The target is a bacterial NUDIX hydrolase. The site is a glutamate-rich helix with its neighbouring loops and strands, and the binder is a nanobody.

Target sequence: MAADHDPGALILAAGGIIEKASATGPLVALVFREGHNNQWSLPKGKQDPGETLLETACREVEEETGCRVRLTGFGGVTHYYHGRLPKVVLYWRMALVEDGNFTPSDEVQAVSWLPPAKAAARVAHEDERQLLCKIYKLKAQG

Starting nanobody: DVQLQESGGGLVQAGGSLRLSCAASGSLSSFRSVGWWRQAPGKEREFVARIFRSGSIKLADSVKGRFTISIDSAENTLALQMNRLKPEDTAVYYCFARNSDLYWGQGTQVTVSS

Every structure and binding outcome here is computed rather than measured. Numbering runs sequentially along each chain, not by an antibody scheme. Each candidate mutates the template, the best nanobody so far.

Q: Would L102F in CDR3 tighten or loosen the predicted grip on the target?

A: Loosen it. Leucine only grazes target D48 and P49, and with phenylalanine no reliable pose emerges. So faint a contact does not readily explain the loss.

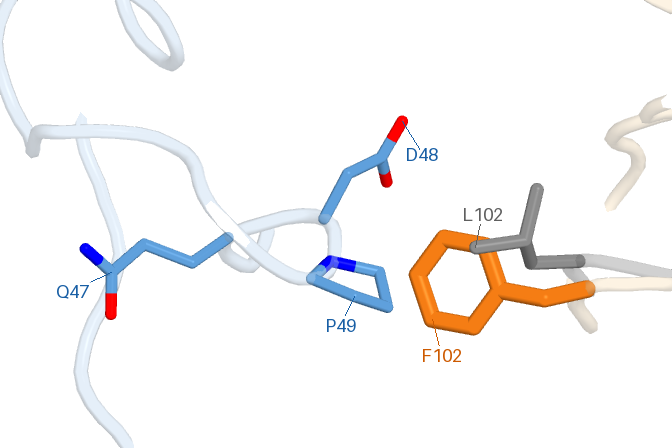
L102F beside target Q47, D48 and P49, with the old side chain gray, the new orange and target residues blue. Each close-up shows one of several predicted models, with close polar atoms joined by dashes; the discussion ignores those that don't recur across predictions.

Q: After R53Y and S56F in CDR2, does predicted binding go down?

A: No, it goes up, and this candidate becomes the template. R53 hydrogen-bonds to the target backbone at T103 and P104; Y53 bonds to it at G66 and lies against E63, F102 and T103. Position 56 trades a hydrogen bond to target E62 for packing against C67, R68, E98 and G100. The rings probably help by covering more surface, though their contributions are not separated.

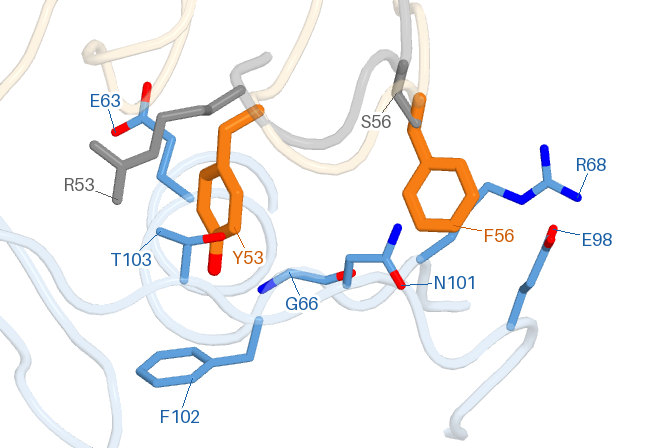
R53Y and S56F with target E63, G66, R68, E98 and F102.

Q: Do R50E and F56M in CDR2 hurt predicted binding?

A: Yes, badly, leaving no dependable pose. In the template, R50 forms a salt bridge with target E63, and F56 covers the patch around target R68. Glutamate may be repelled by the acidic helix, while methionine lacks the ring's flat face.

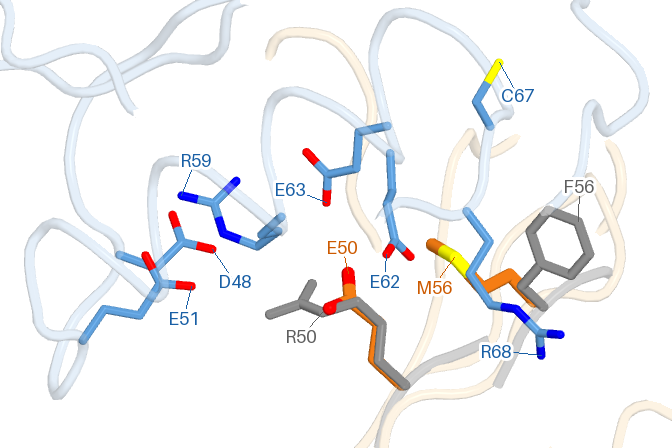
R50E and F56M overlaid on the template's pose, near target R59, E63 and R68.

Q: Determine whether predicted binding rises after S33R in CDR1 and F52R in CDR2.

A: No, it falls sharply. S33 hydrogen-bonds to target E63 and F52 rests on the helix, whereas the mutant cannot be placed with confidence. Although arginine complements the site's charge, it may be too long for these positions.

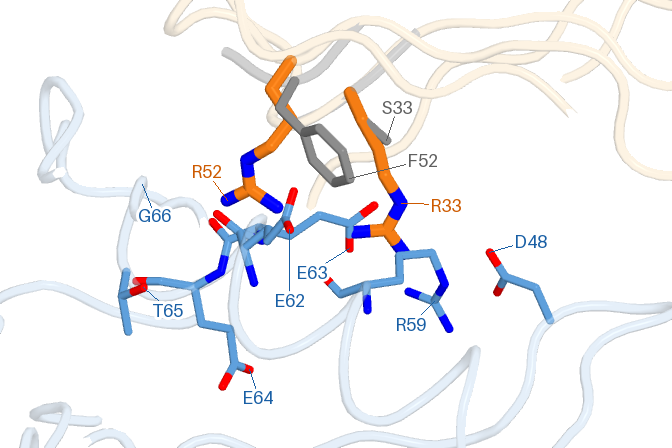
S33R and F52R overlaid on the template's pose, near target R59, E62 and E63.

Q: Would F52L with Y53W tighten or loosen the modelled grip?

A: Loosen it. L52 keeps phenylalanine's contacts with target E62 and E63 but loses R59. W53 reaches target N101, and its backbone hydrogen-bond partner is E63 rather than G66. A poorer fit against the helix may outweigh the salt bridges gained elsewhere.

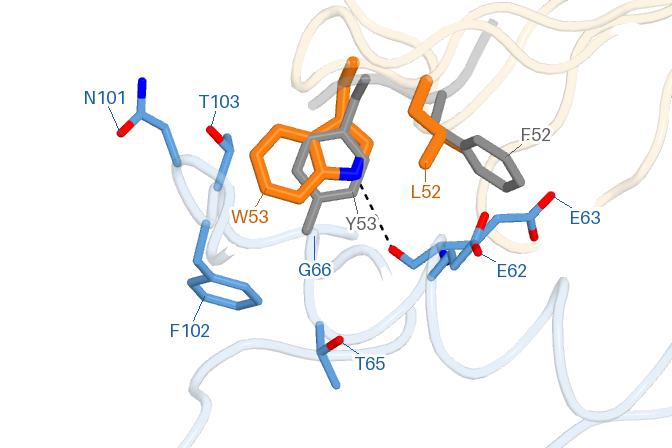
F52L and Y53W with target E62, E63, G66 and N101.

Q: After S54I in CDR2, does computed binding go down?

A: Yes, steeply. Serine sits against target G66, and isoleucine yields no trustworthy pose. Its bulky, nonpolar side chain probably fits poorly so near the loop's backbone.

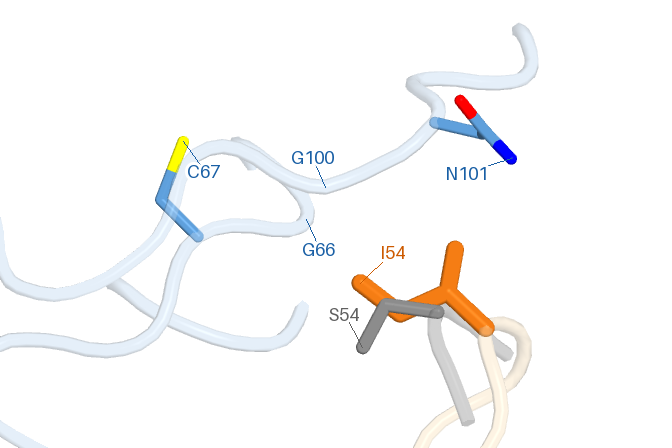
S54I with target G66, C67, G100 and N101.

Q: Does F56L hurt the nanobody's predicted binding?

A: Yes, it hurts. Phenylalanine spans target C67, R68, E98 and G100, while leucine reaches only R68. This lone mutation suggests that the patch needs the ring's breadth as well as its hydrophobicity.

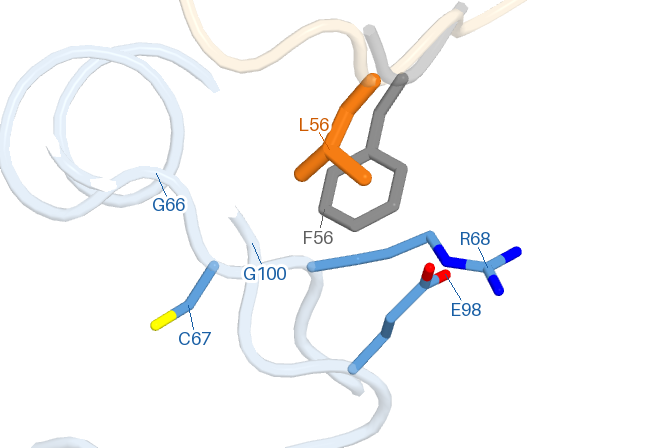
F56L with target C67, R68, E98 and G100.

Q: Determine whether modelled binding rises after F52Y and F56Y.

A: No, it drops far, with no convincing pose. F52 lies on the target helix and F56 on the adjoining patch, and each gains a hydroxyl. Burying that group without a partner can be costly, but either position could be responsible.

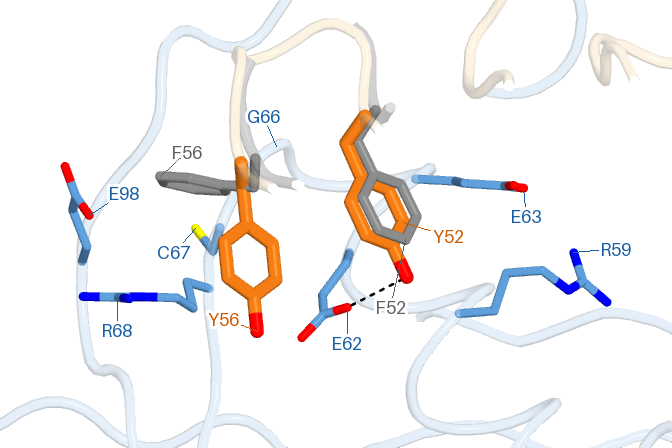
F52Y and F56Y with target R59, E62, E63, R68 and E98.

Q: Would S33P with F52Y tighten or loosen the predicted grip?

A: Loosen it greatly. Both original residues touch target E63, and the mutant's placement is uncertain. Proline cannot supply serine's hydrogen bond and may distort CDR1, though its effect is not isolated.

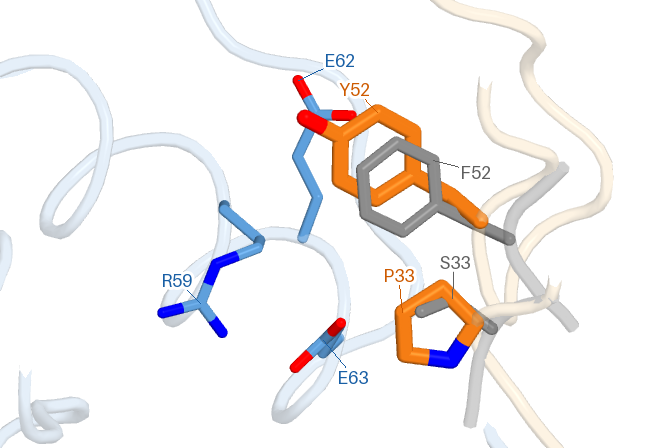
S33P and F52Y overlaid on the template's pose, near target R59, E62 and E63.

Q: After F52Y and S54T, is binding expected to go down?

A: No, it goes up instead, and both mutations enter the template. Y52 loses contact with target R59 but adds a hydrogen bond to E62. T54 keeps serine's contact with target G66 and also reaches G100, perhaps fitting because it is smaller and more polar than isoleucine. Neither earns sole credit, but the earlier losses with F52Y now seem more likely to reflect its partner mutations.

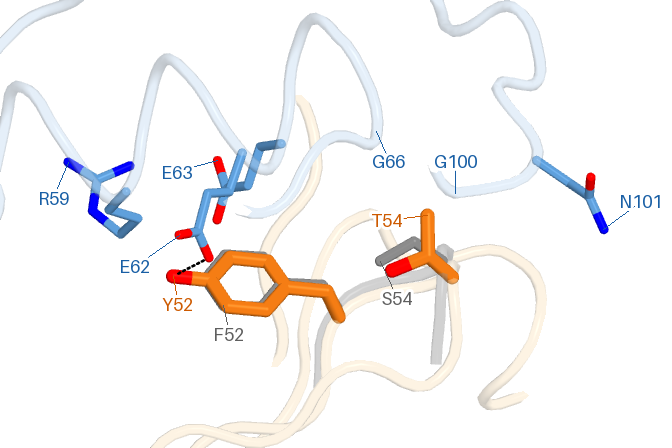
F52Y and S54T with target E62, E63, G66 and G100.

Q: Do Y52W in CDR2 and S100D in CDR3 hurt computed binding?

A: Yes, severely, and no reliable pose remains. Y52 hydrogen-bonds to target E62, and S100 touches target E107. Tryptophan may crowd the helix, while aspartate would bring a negative charge beside E107.

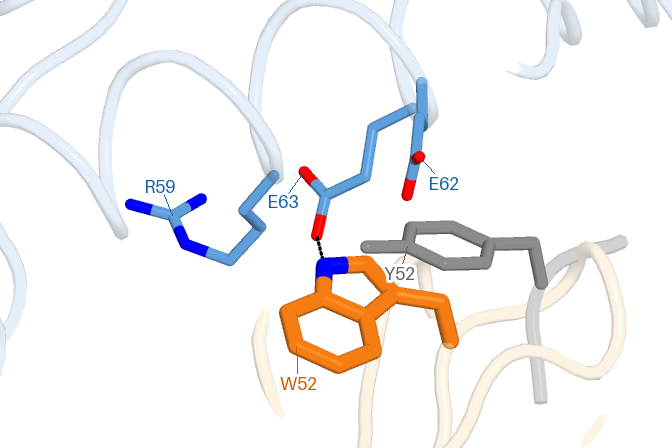
Y52W with target R59, E62 and E63.

Q: Determine whether predicted binding rises after Y52D in CDR2 and R98E in CDR3.

A: No, it falls heavily, without a credible pose. R98 forms salt bridges with target D48, E60 and E63, so glutamate likely turns attraction into repulsion. Y52D also replaces a ring lying on target E62 and E63 with another acid.

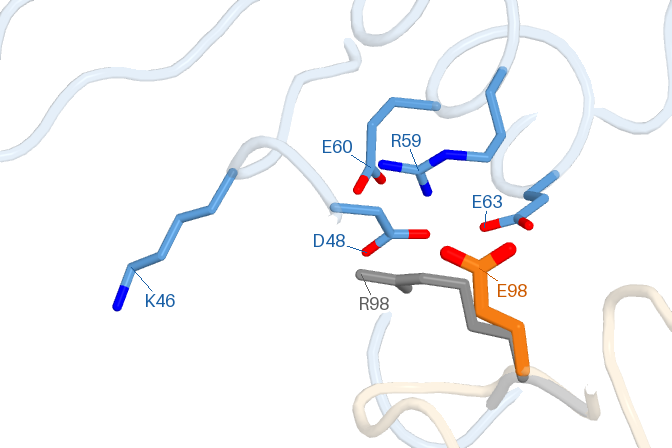
R98E overlaid on the template's pose, near target D48, E60 and E63.

Q: Would I57T in CDR2 tighten or loosen the modelled grip?

A: Neither, likely, so the template keeps I57. Both side chains lack steady target contact. Elsewhere, the R50 bridge to target E63 and the S100 contact with target E107 disappear at no evident cost.

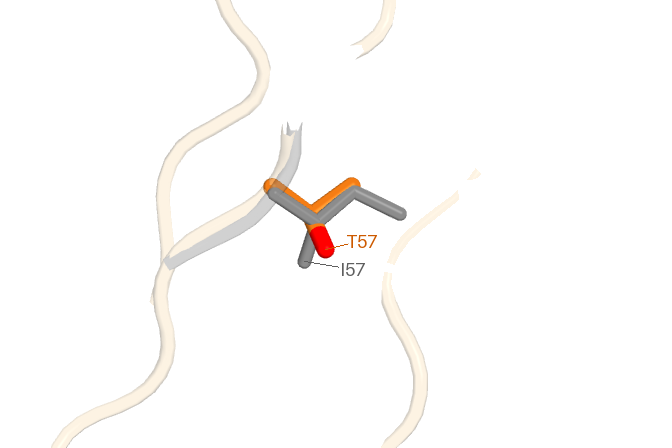
I57T, with no target residue close enough to draw.

Q: After K58D in CDR2, does predicted binding go down?

A: No, it improves, and D58 joins the template. Lysine has no steady partner, whereas aspartate forms a salt bridge with target R68, and the backbone of binder I57 gains a hydrogen bond to that residue. These gains apparently outweigh the nearby negative charge of target E62, the loss of Y52's hydrogen bond to it, and the loss of R50's bridges to target E51 and E63.

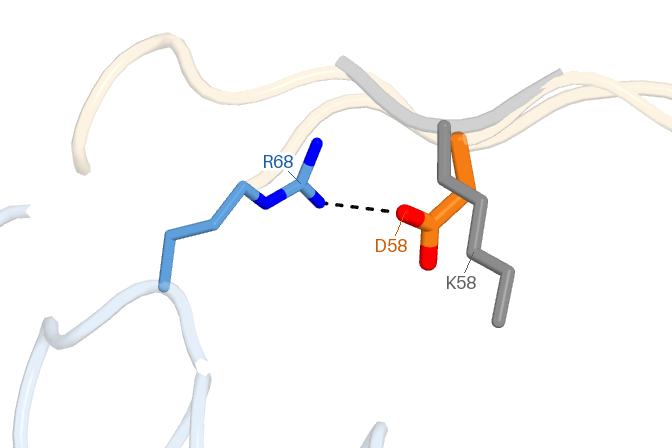
K58D with target R68.

Q: Do Y53R and F56S hurt modelled binding?

A: Yes, greatly. Restoring the starting residues exchanges broad aromatic packing for mostly polar contacts: R53 hydrogen-bonds to target T103 and P104, and S56 to target E62. These seem a poor substitute for covering the surface around target F102 and R68.

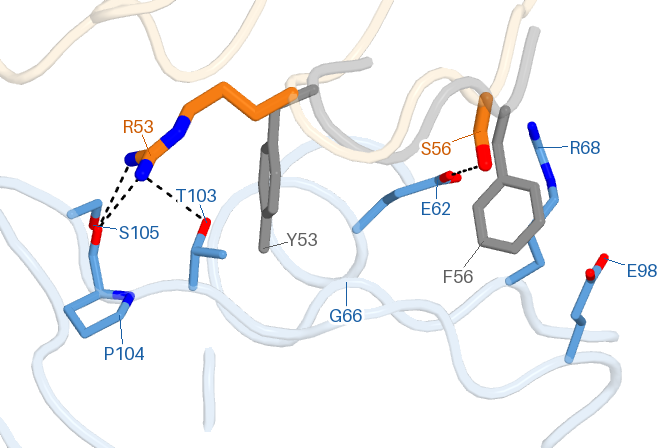
Y53R and F56S with target E62, R68, T103 and P104.

Q: Determine whether computed binding rises after I57Y and D58Q.

A: No, it falls. Y57 preserves the backbone hydrogen bond to target R68, but neutral Q58 loses the salt bridge and finds no steady partner. That loss is the likelier cause, although the mutations come together.

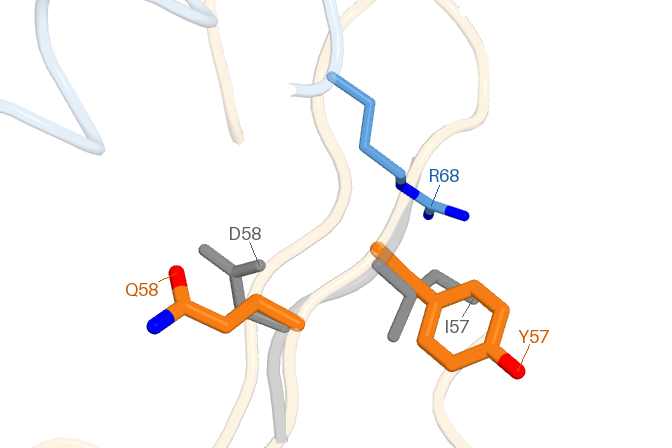
I57Y and D58Q with target R68.

The best design carries F52Y, R53Y, S54T, S56F and K58D. It is predicted to bind far better than the starting nanobody, with a confidently modelled interface.

Final nanobody: DVQLQESGGGLVQAGGSLRLSCAASGSLSSFRSVGWWRQAPGKEREFVARIYYTGFIDLADSVKGRFTISIDSAENTLALQMNRLKPEDTAVYYCFARNSDLYWGQGTQVTVSS

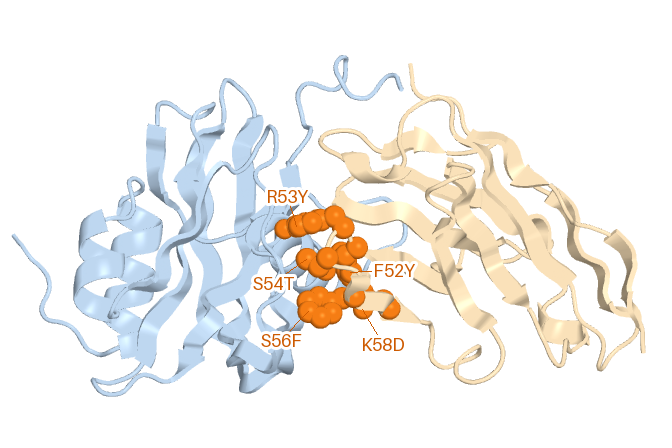
The final complex, with the target pale blue, the binder pale orange and side chains that differ from the start as orange spheres.

The predictions favor a binder that matches charge locally and covers the surface beside the helix with aromatic rings. Binder R32 and R98 pair with target E60 and E63, while D58 pairs with target R68. Binder Y52 and R50 lie on the helix, Y53 combines packing with hydrogen bonds to the target backbone, and F56 spans the neighbouring strands. Small hydroxyl-bearing side chains suit binder positions 33 and 54.

The predictions disfavor isoleucine at binder position 54, leucine at 56 and phenylalanine at 102. With less certainty, because the evidence comes from paired mutations, they also argue against acids at 50, 52, 98 or 100, arginine or proline at 33, arginine or tryptophan at 52, and replacing Y53, F56 or D58.